# Fitting a helical minibinder to GDP-mannose pyrophosphatase

A surface that mixes charged, polar and greasy groups is a demanding one to bind. A partner must cover the hydrocarbon while compensating every polar group that it takes away from water. The site considered here, on a bacterial GDP-mannose pyrophosphatase, posed that problem across a glutamate-rich helix and the neighbouring strands and loops.

Target sequence: MNNPWKQKNSKVVYENPWLSVREDAVVRPDGSDGIYGVVSMKVSGGYIVALNEDGQVPLVKLFRYPTQDATWEFPSGGVDKNDPEAGVKTELVEETGFAANRWVRIGGFYSMAGVGDEFVHVFLARELSDVGNDKQSNEGITEVHWVNFEDVAVMIRNGEFLDGPSIAAYFLAKDYLQNEA

The starting binder had 72 residues and faced the target with two helices.

Starting sequence: MTPQEIQETKERLQGAIDIFRVAVKRKNELERKMQAGEASDGEMQEYKEVKQKRDDAVEPIDENEGLLRRAQ

Backbone model:
């Protein structure tokens, strides 16, 4: 497929250890000149739906600085673009204190394609084992709750999930589990 | 597994968990310094190393938990 955009030049206008922002001078698909600001993430996102034998999943309530709000999320974190499975295994232990013996990647998506290039991987984790919580494991996590997997759909419908990747992770897992037979 | 093998597996598991916890604690301390703009070049390098130590501990955690789960 041909790219209908042309990049004329590019300048990084901000950078920190986690992301950069560039401003590109472009020719838009209609032939007009323009600018495009692009957020580049240094890592991919990794989200984990961790399902125990009682049909429950751990959720974290996480205060997000950019939105100044706390919302329910599935456990997640930044993962190496070349090995997202190793990364999510680490994040599950760090955020919940659980390890898992059965992993499958159930999907992926661009989280903010009009603004940035972040790709998010979603994993289903099963056969969980409690290896212990670290009370100092994460900034921003205010609480961890185990809820029935089916109740998450109700929480989403009631507006208790405002994190898009978590909503996507839920429905990817639901679809996967319904079609696994 | 014999009772001795089970005990050795539990000890390896706990050792890996301890390594993970220490690495996470130091990682979080370094992140706070980095977010405040107070991390030295040496601390930026230590941050990369401590994340690797944390990540390396996960495989032994998974392996030894798997062995104990199968021994039940």
């Amino acid at each position: 497929m041909n790219n209908p955009w042309k990049q004329k030049n590019s300048k990084v206008v901000y950078e920190n250890p986690w992301l950069s922002v560039r401003e590109d001078a472009v020719v838009r698909p209609d032939g007009s000149d323009g600018i495009y600001g692009v957020v580049s993430m240094k890592v991919s996102g990794g989200y984990i739906v961790a399902l125990n034998e009682d049909g429950q999943v751990p959720l974290v309530k996480l205060f997000r600085y950019p939105t100044q709000d706390a919302t329910w999320e599935f456990p997640s974190g930044g993962v190496d673009k070349n090995d997202p499975e190793a990364g999510v295994k680490t994040e599950l232990v760090e955020e919940t204190g659980f390890a898992a013996n059965r992993w499958v990647r159930i999907g992926g998506f661009y989280s903010m394609a009009g603004v940035g290039d972040e790709f998010v991987h979603v994993f289903l984790a099963r056969e969980l084992s409690d290896v212990g919580n670290d009370k100092q494991s994460n900034e921003g996590i205010t609480e961890v709750h185990w809820v029935n997997f089916e109740d998450v759909a109700v929480m989403i419908r009631n507006g208790e999930f405002l994190d898009g990747p978590s909503i996507a992770a839920y429905f990817l897992a639901k679809d996967y589990l319904q079609n696994e037979a | 597994m014999t009772p001795q093998e089970i005990q050795e597996t539990k000890e390896r598991l706990q050792g890996a968990i301890d390594i993970f916890r220490v690495a996470v604690k130091r990682k979080n301390e370094l992140e706070r310094k980095m977010q405040a703009g107070e991390a030295s070049d040496g601390e930026m390098q230590e941050y990369k190393e401590v994340k690797q130590k944390r990540d390396d501990a996960v495989e032994p955690i998974d392996e030894n938990e798997g062995l104990l789960r199968r021994a039940q």

All structures and outcomes described here came from a structural model, so they are plausible predictions that no experiment has checked. Each round made one substitution in the binder and compared the result with the running best, initially the starting design.

## Round 1: lysine 27 to histidine

Lys27, in the binder's first helix, formed a salt bridge with the target's Glu94. With histidine there, the design ranked far worse, and the model could not place it reliably on the target. Histidine is shorter and mostly uncharged at neutral pH, so it probably could not sustain the ion pair. Lysine stayed.

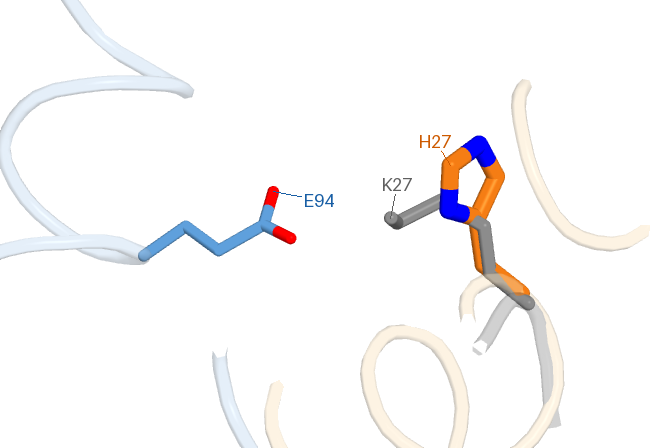
Lysine 27 to histidine near Glu94, with the variant laid onto the earlier pose, the old side chain in gray, the new one in orange and the target in blue. Throughout, dashed lines are the polar contacts of just the one model drawn; a bond that most other predictions lack is treated as absent in the text.

## Round 2: glycine 37 to arginine

Gly37 lay in the loop between the binder's helices and had no lasting contact with the target. Arginine ranked better and was carried forward. It formed a hydrogen bond with the target's Tyr14, suggesting that its long side chain bridged a gap that glycine had left open.

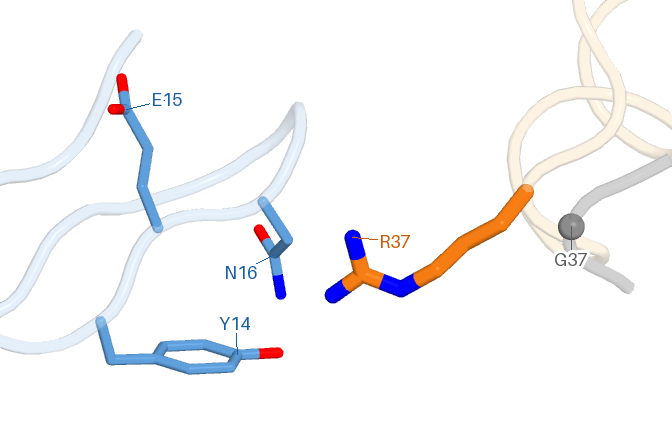
Glycine 37 to arginine, with the target's Tyr14, Glu15 and Asn16.

## Round 3: arginine 54 to lysine

From the binder's second helix, Arg54 rested against the target's Thr90 and paired with Glu94. Lysine ranked worse and was dropped. It kept the Glu94 salt bridge, added one to Glu91 and hydrogen-bonded to Thr90, so a shortage of polar contacts did not explain the result. Arginine's broad, flat guanidinium group may have fitted against Thr90 in a way that a compact amine could not.

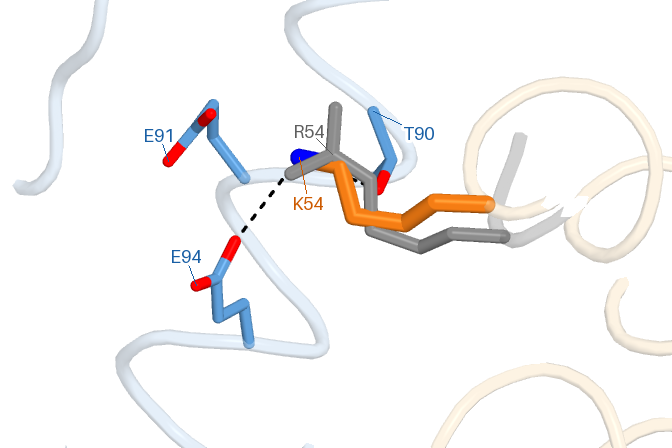
Arginine 54 to lysine, with the target's Thr90, Glu91 and Glu94.

## Round 4: lysine 27 to asparagine

The binder's Lys27, still paired with the target's Glu94, was next replaced by asparagine. This variant ranked far worse, with no dependable binding position, and was discarded. Asparagine can donate hydrogen bonds but is short and neutral. Together with the histidine result, this suggested a need for reach, positive charge or both.

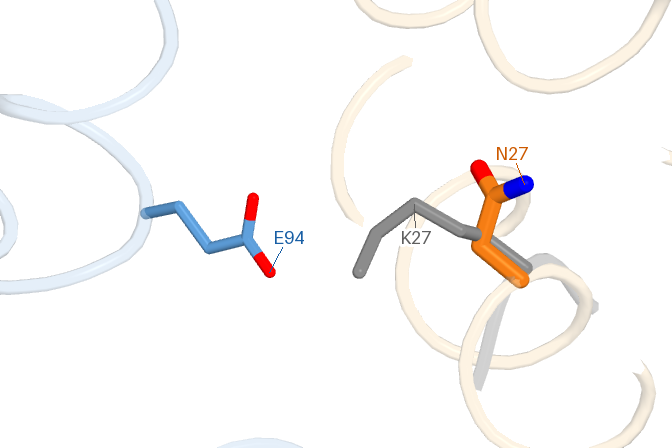
Lysine 27 to asparagine near the target's Glu94, with the variant laid onto the earlier pose.

## Round 5: glutamate 65 to threonine

Glu65, in the binder's second helix, hydrogen-bonded to the target's Ser129 and lay against both Ser129 and Val131. Threonine ranked far better and joined Arg37 in the running best.

Thr65 stayed against Ser129 and formed a hydrogen bond with the target's Asn101, which also engaged the backbone of the binder's Asp62. Elsewhere, the binder's Asp55 lost its packing against Thr90. A small hydroxyl-bearing residue probably let the helix settle against the target's strands, and removing a negative charge near an acidic surface may also have helped.

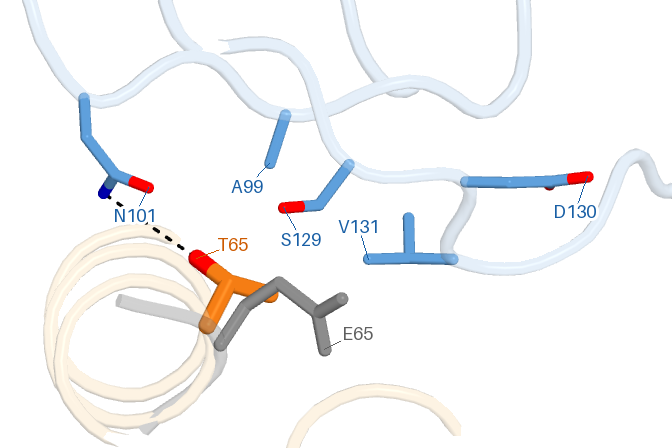
Glutamate 65 to threonine, with the target's Ala99, Asn101, Ser129, Asp130 and Val131.

## Round 6: isoleucine 61 to lysine

Ile61, in the binder's second helix, only grazed the target's Ala99 and Val131. Lysine ranked far worse and was rejected.

Lys61 paired with the target's Asp83, and new contacts appeared between the binder's Met44, Arg54 and Glu59 and the target's Pro17, Glu91 and Lys89, respectively. However, the Asn101 hydrogen bonds and Thr65's contact with Ser129 disappeared. The binder seemed to have shifted, perhaps because a charge was unwelcome beside a nonpolar patch.

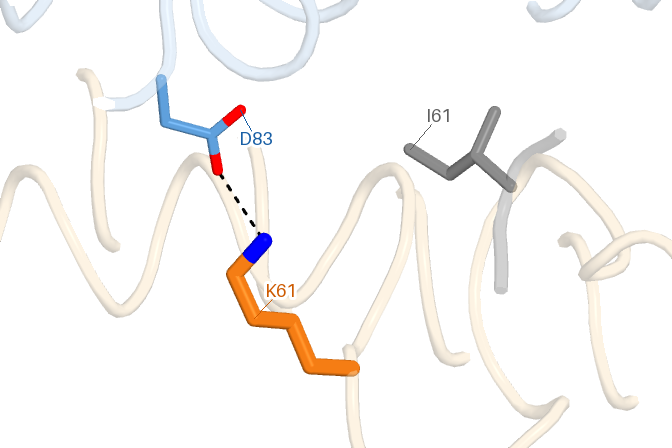
Isoleucine 61 to lysine near the target's Asp83, with the old binder laid onto the new pose.

## Round 7: isoleucine 61 to leucine

Leucine offered the same size and greasiness as the binder's Ile61, which lightly brushed the target's Ala99 and Val131. The design ranked worse, so isoleucine remained. Leu61 nestled against Val93 and Val131, and the binder's Phe20 gained contact with Thr90, while its Arg21 lost contact with Asp134. These changes did not clearly explain the decline, although isoleucine's branching close to the backbone may have fitted better.

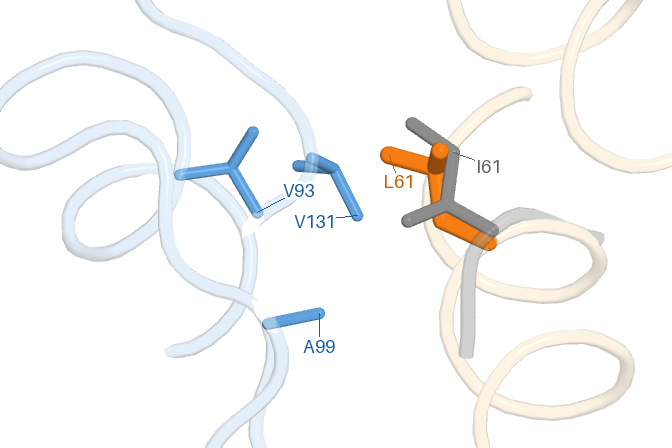
Isoleucine 61 to leucine, with the target's Val93, Ala99 and Val131.

## Round 8: lysine 51 to arginine

Lys51, in the binder's second helix, had no regular partner on the target. Arginine left the ranking about the same and was not adopted. It just reached the target's Gly78, a glancing contact that apparently added little.

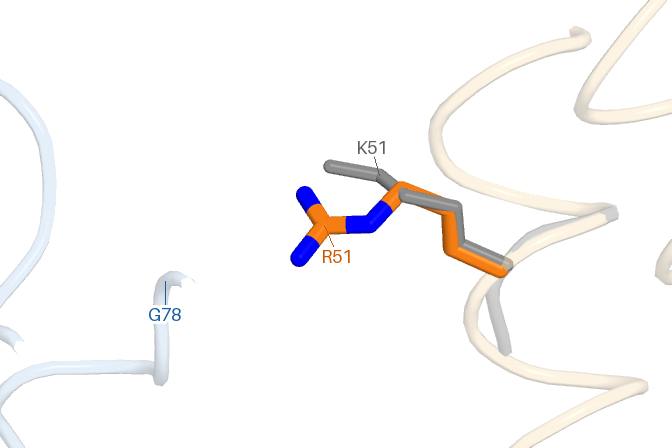
Lysine 51 to arginine, with the target's Gly78.

## Round 9: aspartate 55 to asparagine

Asp55, in the binder's second helix, hydrogen-bonded to the target's Thr90. The asparagine variant ranked about level with the running best, which kept aspartate. The hydrogen bond survived, suggesting that it needed a polar group but no negative charge.

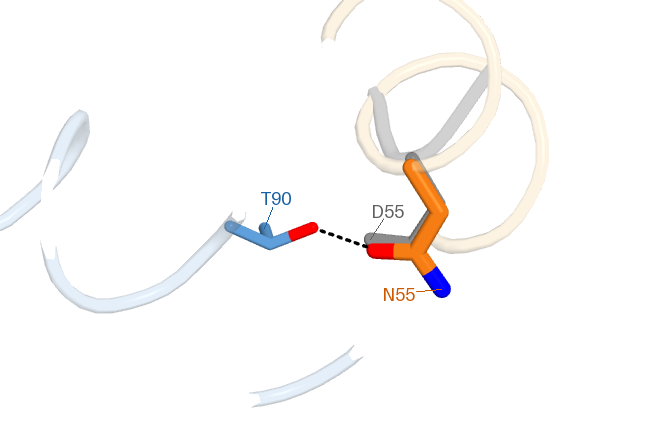
Aspartate 55 to asparagine, with the target's Thr90.

## Round 10: glutamate 31 to tyrosine

Glu31, in the binder's first helix, made no consistent contact with the target. Tyrosine ranked much the same and was set aside. It did lie against the target's Trp18 and hydrogen-bond to it, but contacts with an exposed loop may only just repay the cost of displacing water and immobilizing side chains.

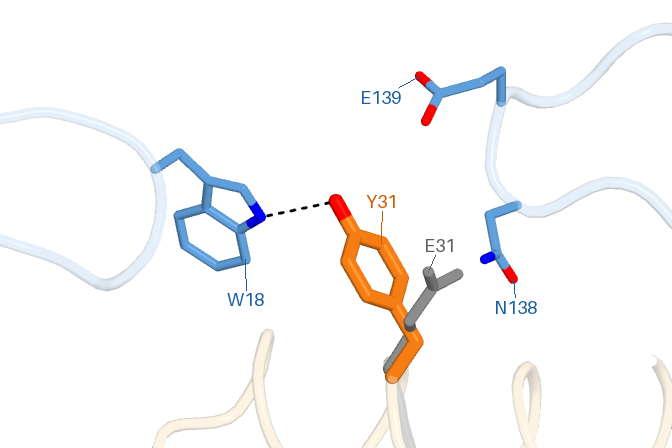
Glutamate 31 to tyrosine, with the target's Trp18, Asn138 and Glu139.

## Round 11: glutamate 43 to aspartate

Glu43, early in the binder's second helix, sat clear of the target. Shortening it to aspartate made no real difference to the ranking, and glutamate stayed. Asp43 was also out of contact, so the target presumably had little means of distinguishing them.

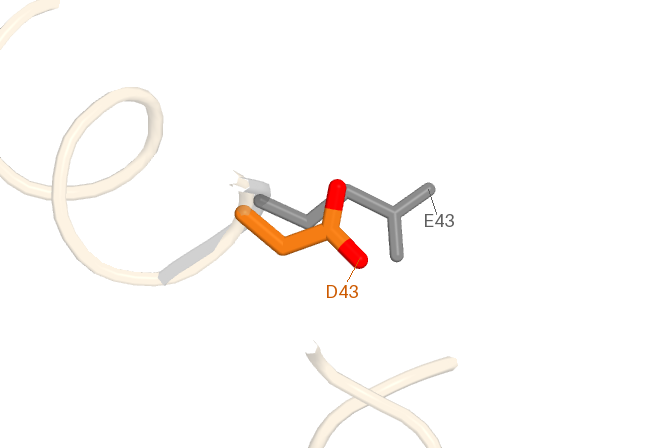
Glutamate 43 to aspartate, with no target residue close enough to be drawn.

## Round 12: asparagine 28 to tyrosine

Asn28, in the binder's first helix, skimmed the target's Glu94 and Asn138. Tyrosine ranked neither better nor worse to any clear degree and was not kept. It hydrogen-bonded to Glu94 and leaned against Gln136 and Asn138. There was evidently room for a ring, but the contacts did not reveal why it brought no gain.

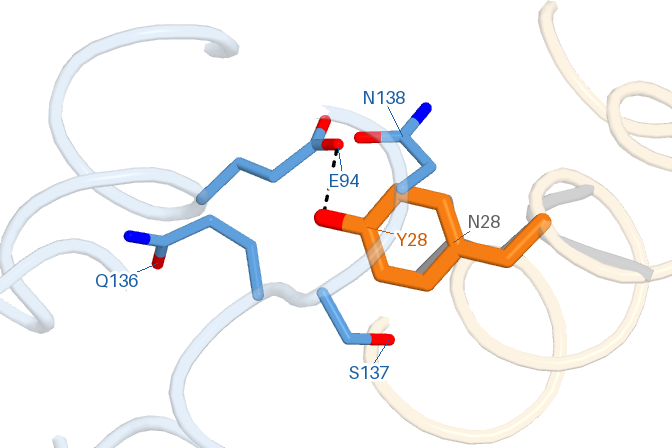
Asparagine 28 to tyrosine, with the target's Glu94, Gln136, Ser137 and Asn138.

## Round 13: phenylalanine 20 to leucine

Phe20, in the binder's first helix, lay across the target's Val93 and Glu94. The ranking was far worse with leucine, and phenylalanine was retained.

Leu20 touched Val93 but no longer Glu94. New salt bridges, from the binder's Arg54 and Asp62 to the target's Glu91 and Lys89 respectively, did not compensate. The broad aromatic ring probably covered this part of the target helix more fully than leucine could.

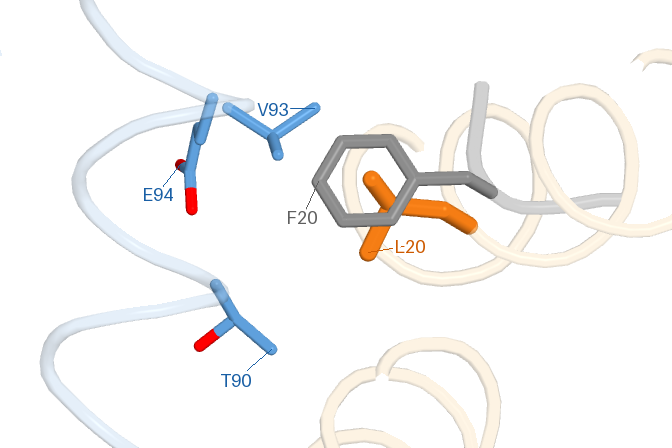
Phenylalanine 20 to leucine, with the target's Thr90, Val93 and Glu94.

## Round 14: arginine 69 to asparagine

Near the end of the binder's second helix, Arg69 formed a salt bridge with the target's Glu53, lay along Glu127 and hydrogen-bonded to the backbone of Leu128. Asparagine ranked worse and was dropped. It hydrogen-bonded to Asn101 and Ser129 instead, while the binder's Asn28 gained a hydrogen bond to Asn138. These neutral links apparently could not replace a long cation reaching into an acidic patch.

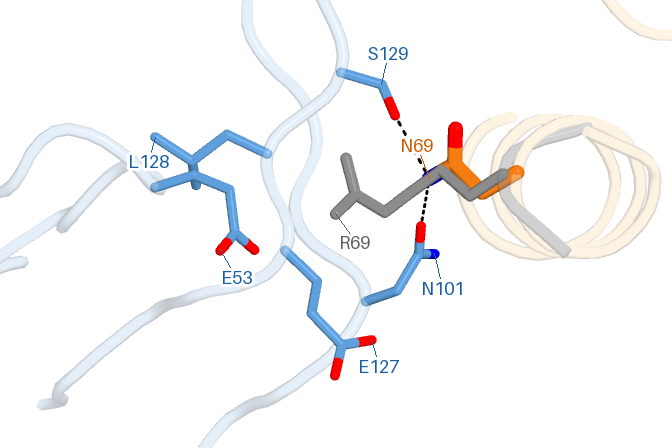
Arginine 69 to asparagine, with the target's Glu53, Asn101, Glu127, Leu128 and Ser129.

## Round 15: valine 58 to arginine

Val58, midway along the binder's second helix, sat against the target's Lys89 and Thr90. Arginine produced a similar ranking, so valine stayed. Arg58 preserved both contacts and hydrogen-bonded to Thr90, which the binder's Phe20 now touched too. It also brought a positive charge close to that of Lys89, and the repulsion may have cancelled the gains.

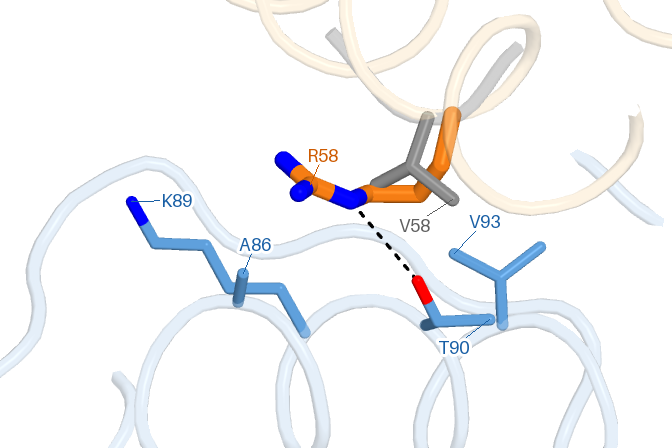
Valine 58 to arginine, with the target's Ala86, Lys89, Thr90 and Val93.

## Round 16: arginine 21 to tyrosine

Arg21, in the binder's first helix, hydrogen-bonded to the target's backbone at Val131 and Gly132 and rested against Asp134. With tyrosine the ranking was essentially unchanged, and arginine remained. Tyr21 hydrogen-bonded to the backbone of Val93 and lay against Gly132, while the binder's Phe20 picked up Thr90. One way of engaging the target's backbone seemed to have replaced another of similar value.

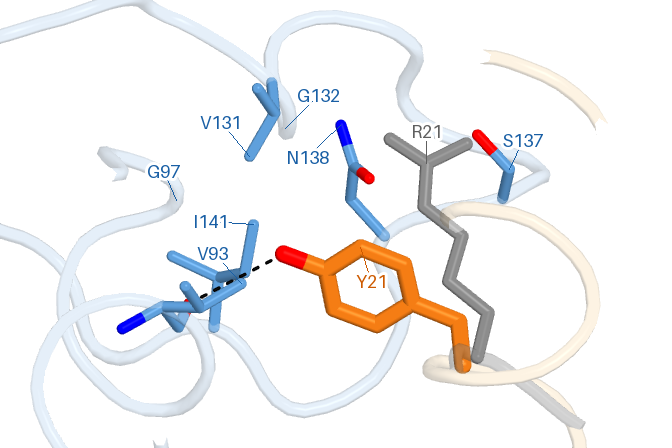
Arginine 21 to tyrosine, with the target's Val93, Gly97, Val131, Gly132, Ser137, Asn138 and Ile141.

## Round 17: arginine 69 to proline

The binder's Arg69 still engaged the target's Glu53, Glu127 and Leu128. Proline in its place ranked far worse and was rejected. Pro69 held no lasting contact with the target. Like asparagine it lacked charge and reach, but it also offered no hydrogen-bond donor and may have distorted the helix, which could explain the larger decline.

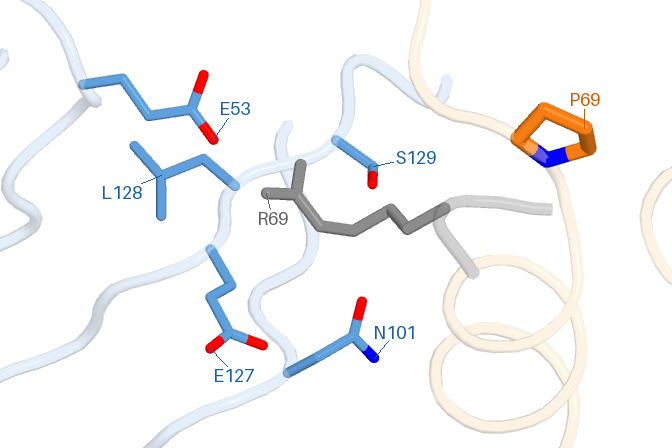
Arginine 69 to proline, with the target's Glu53, Asn101, Glu127, Leu128 and Ser129.

## Round 18: methionine 34 to valine

Met34, near the end of the binder's first helix, lay against the target's Pro17 and Trp18. Valine ranked about the same and was not taken up. It lost both contacts, and the binder's Arg21 came away from Asp134, suggesting that these interactions contributed little.

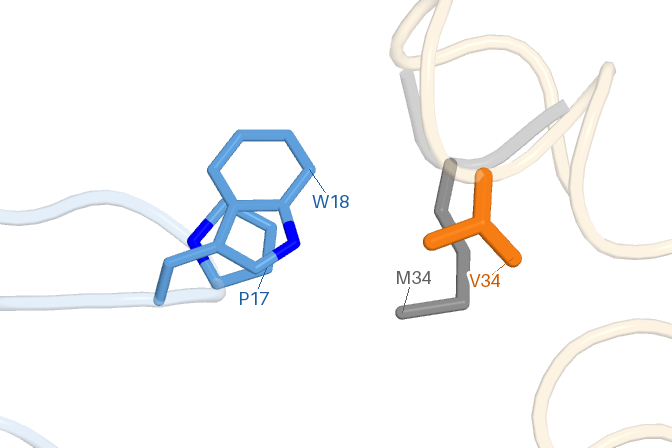
Methionine 34 to valine, with the target's Pro17 and Trp18.

## The final design

The overall best carried two substitutions, glycine 37 to arginine and glutamate 65 to threonine. It ranked far better than the start, and its interface was predicted with confidence.

Final sequence: MTPQEIQETKERLQGAIDIFRVAVKRKNELERKMQAREASDGEMQEYKEVKQKRDDAVEPIDENTGLLRRAQ

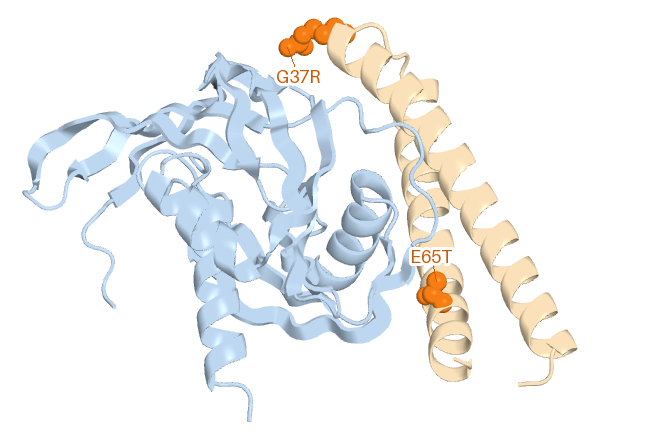
The final complex, with the target in pale blue, the binder in pale orange and the side chains that differ from the start as orange spheres.

## What this target wants from a binder

At the target's central helix, the predictions favor positive charge beside a broad hydrophobic contact: the binder's Lys27 and Arg54 paired with Glu94, and its Phe20 covering Val93 and Glu94. Along the neighbouring strands, they favor isoleucine at binder position 61, a small polar threonine at 65 facing Asn101 and Ser129, and arginine at 69 reaching Glu53. Arginine at loop position 37 extends the modelled interface to the target's Tyr14.

Binder positions 21, 28, 31, 34, 43, 51, 55 and 58 tolerated the alternatives tried, even when contacts came or went. The predictions argue against shorter, neutral residues at 27 or 69, a charge at 61 and a glutamate at 65. They also discourage seemingly conservative swaps to leucine at 20 or 61 and to lysine at 54, where side-chain shape appeared to matter as well as chemical class.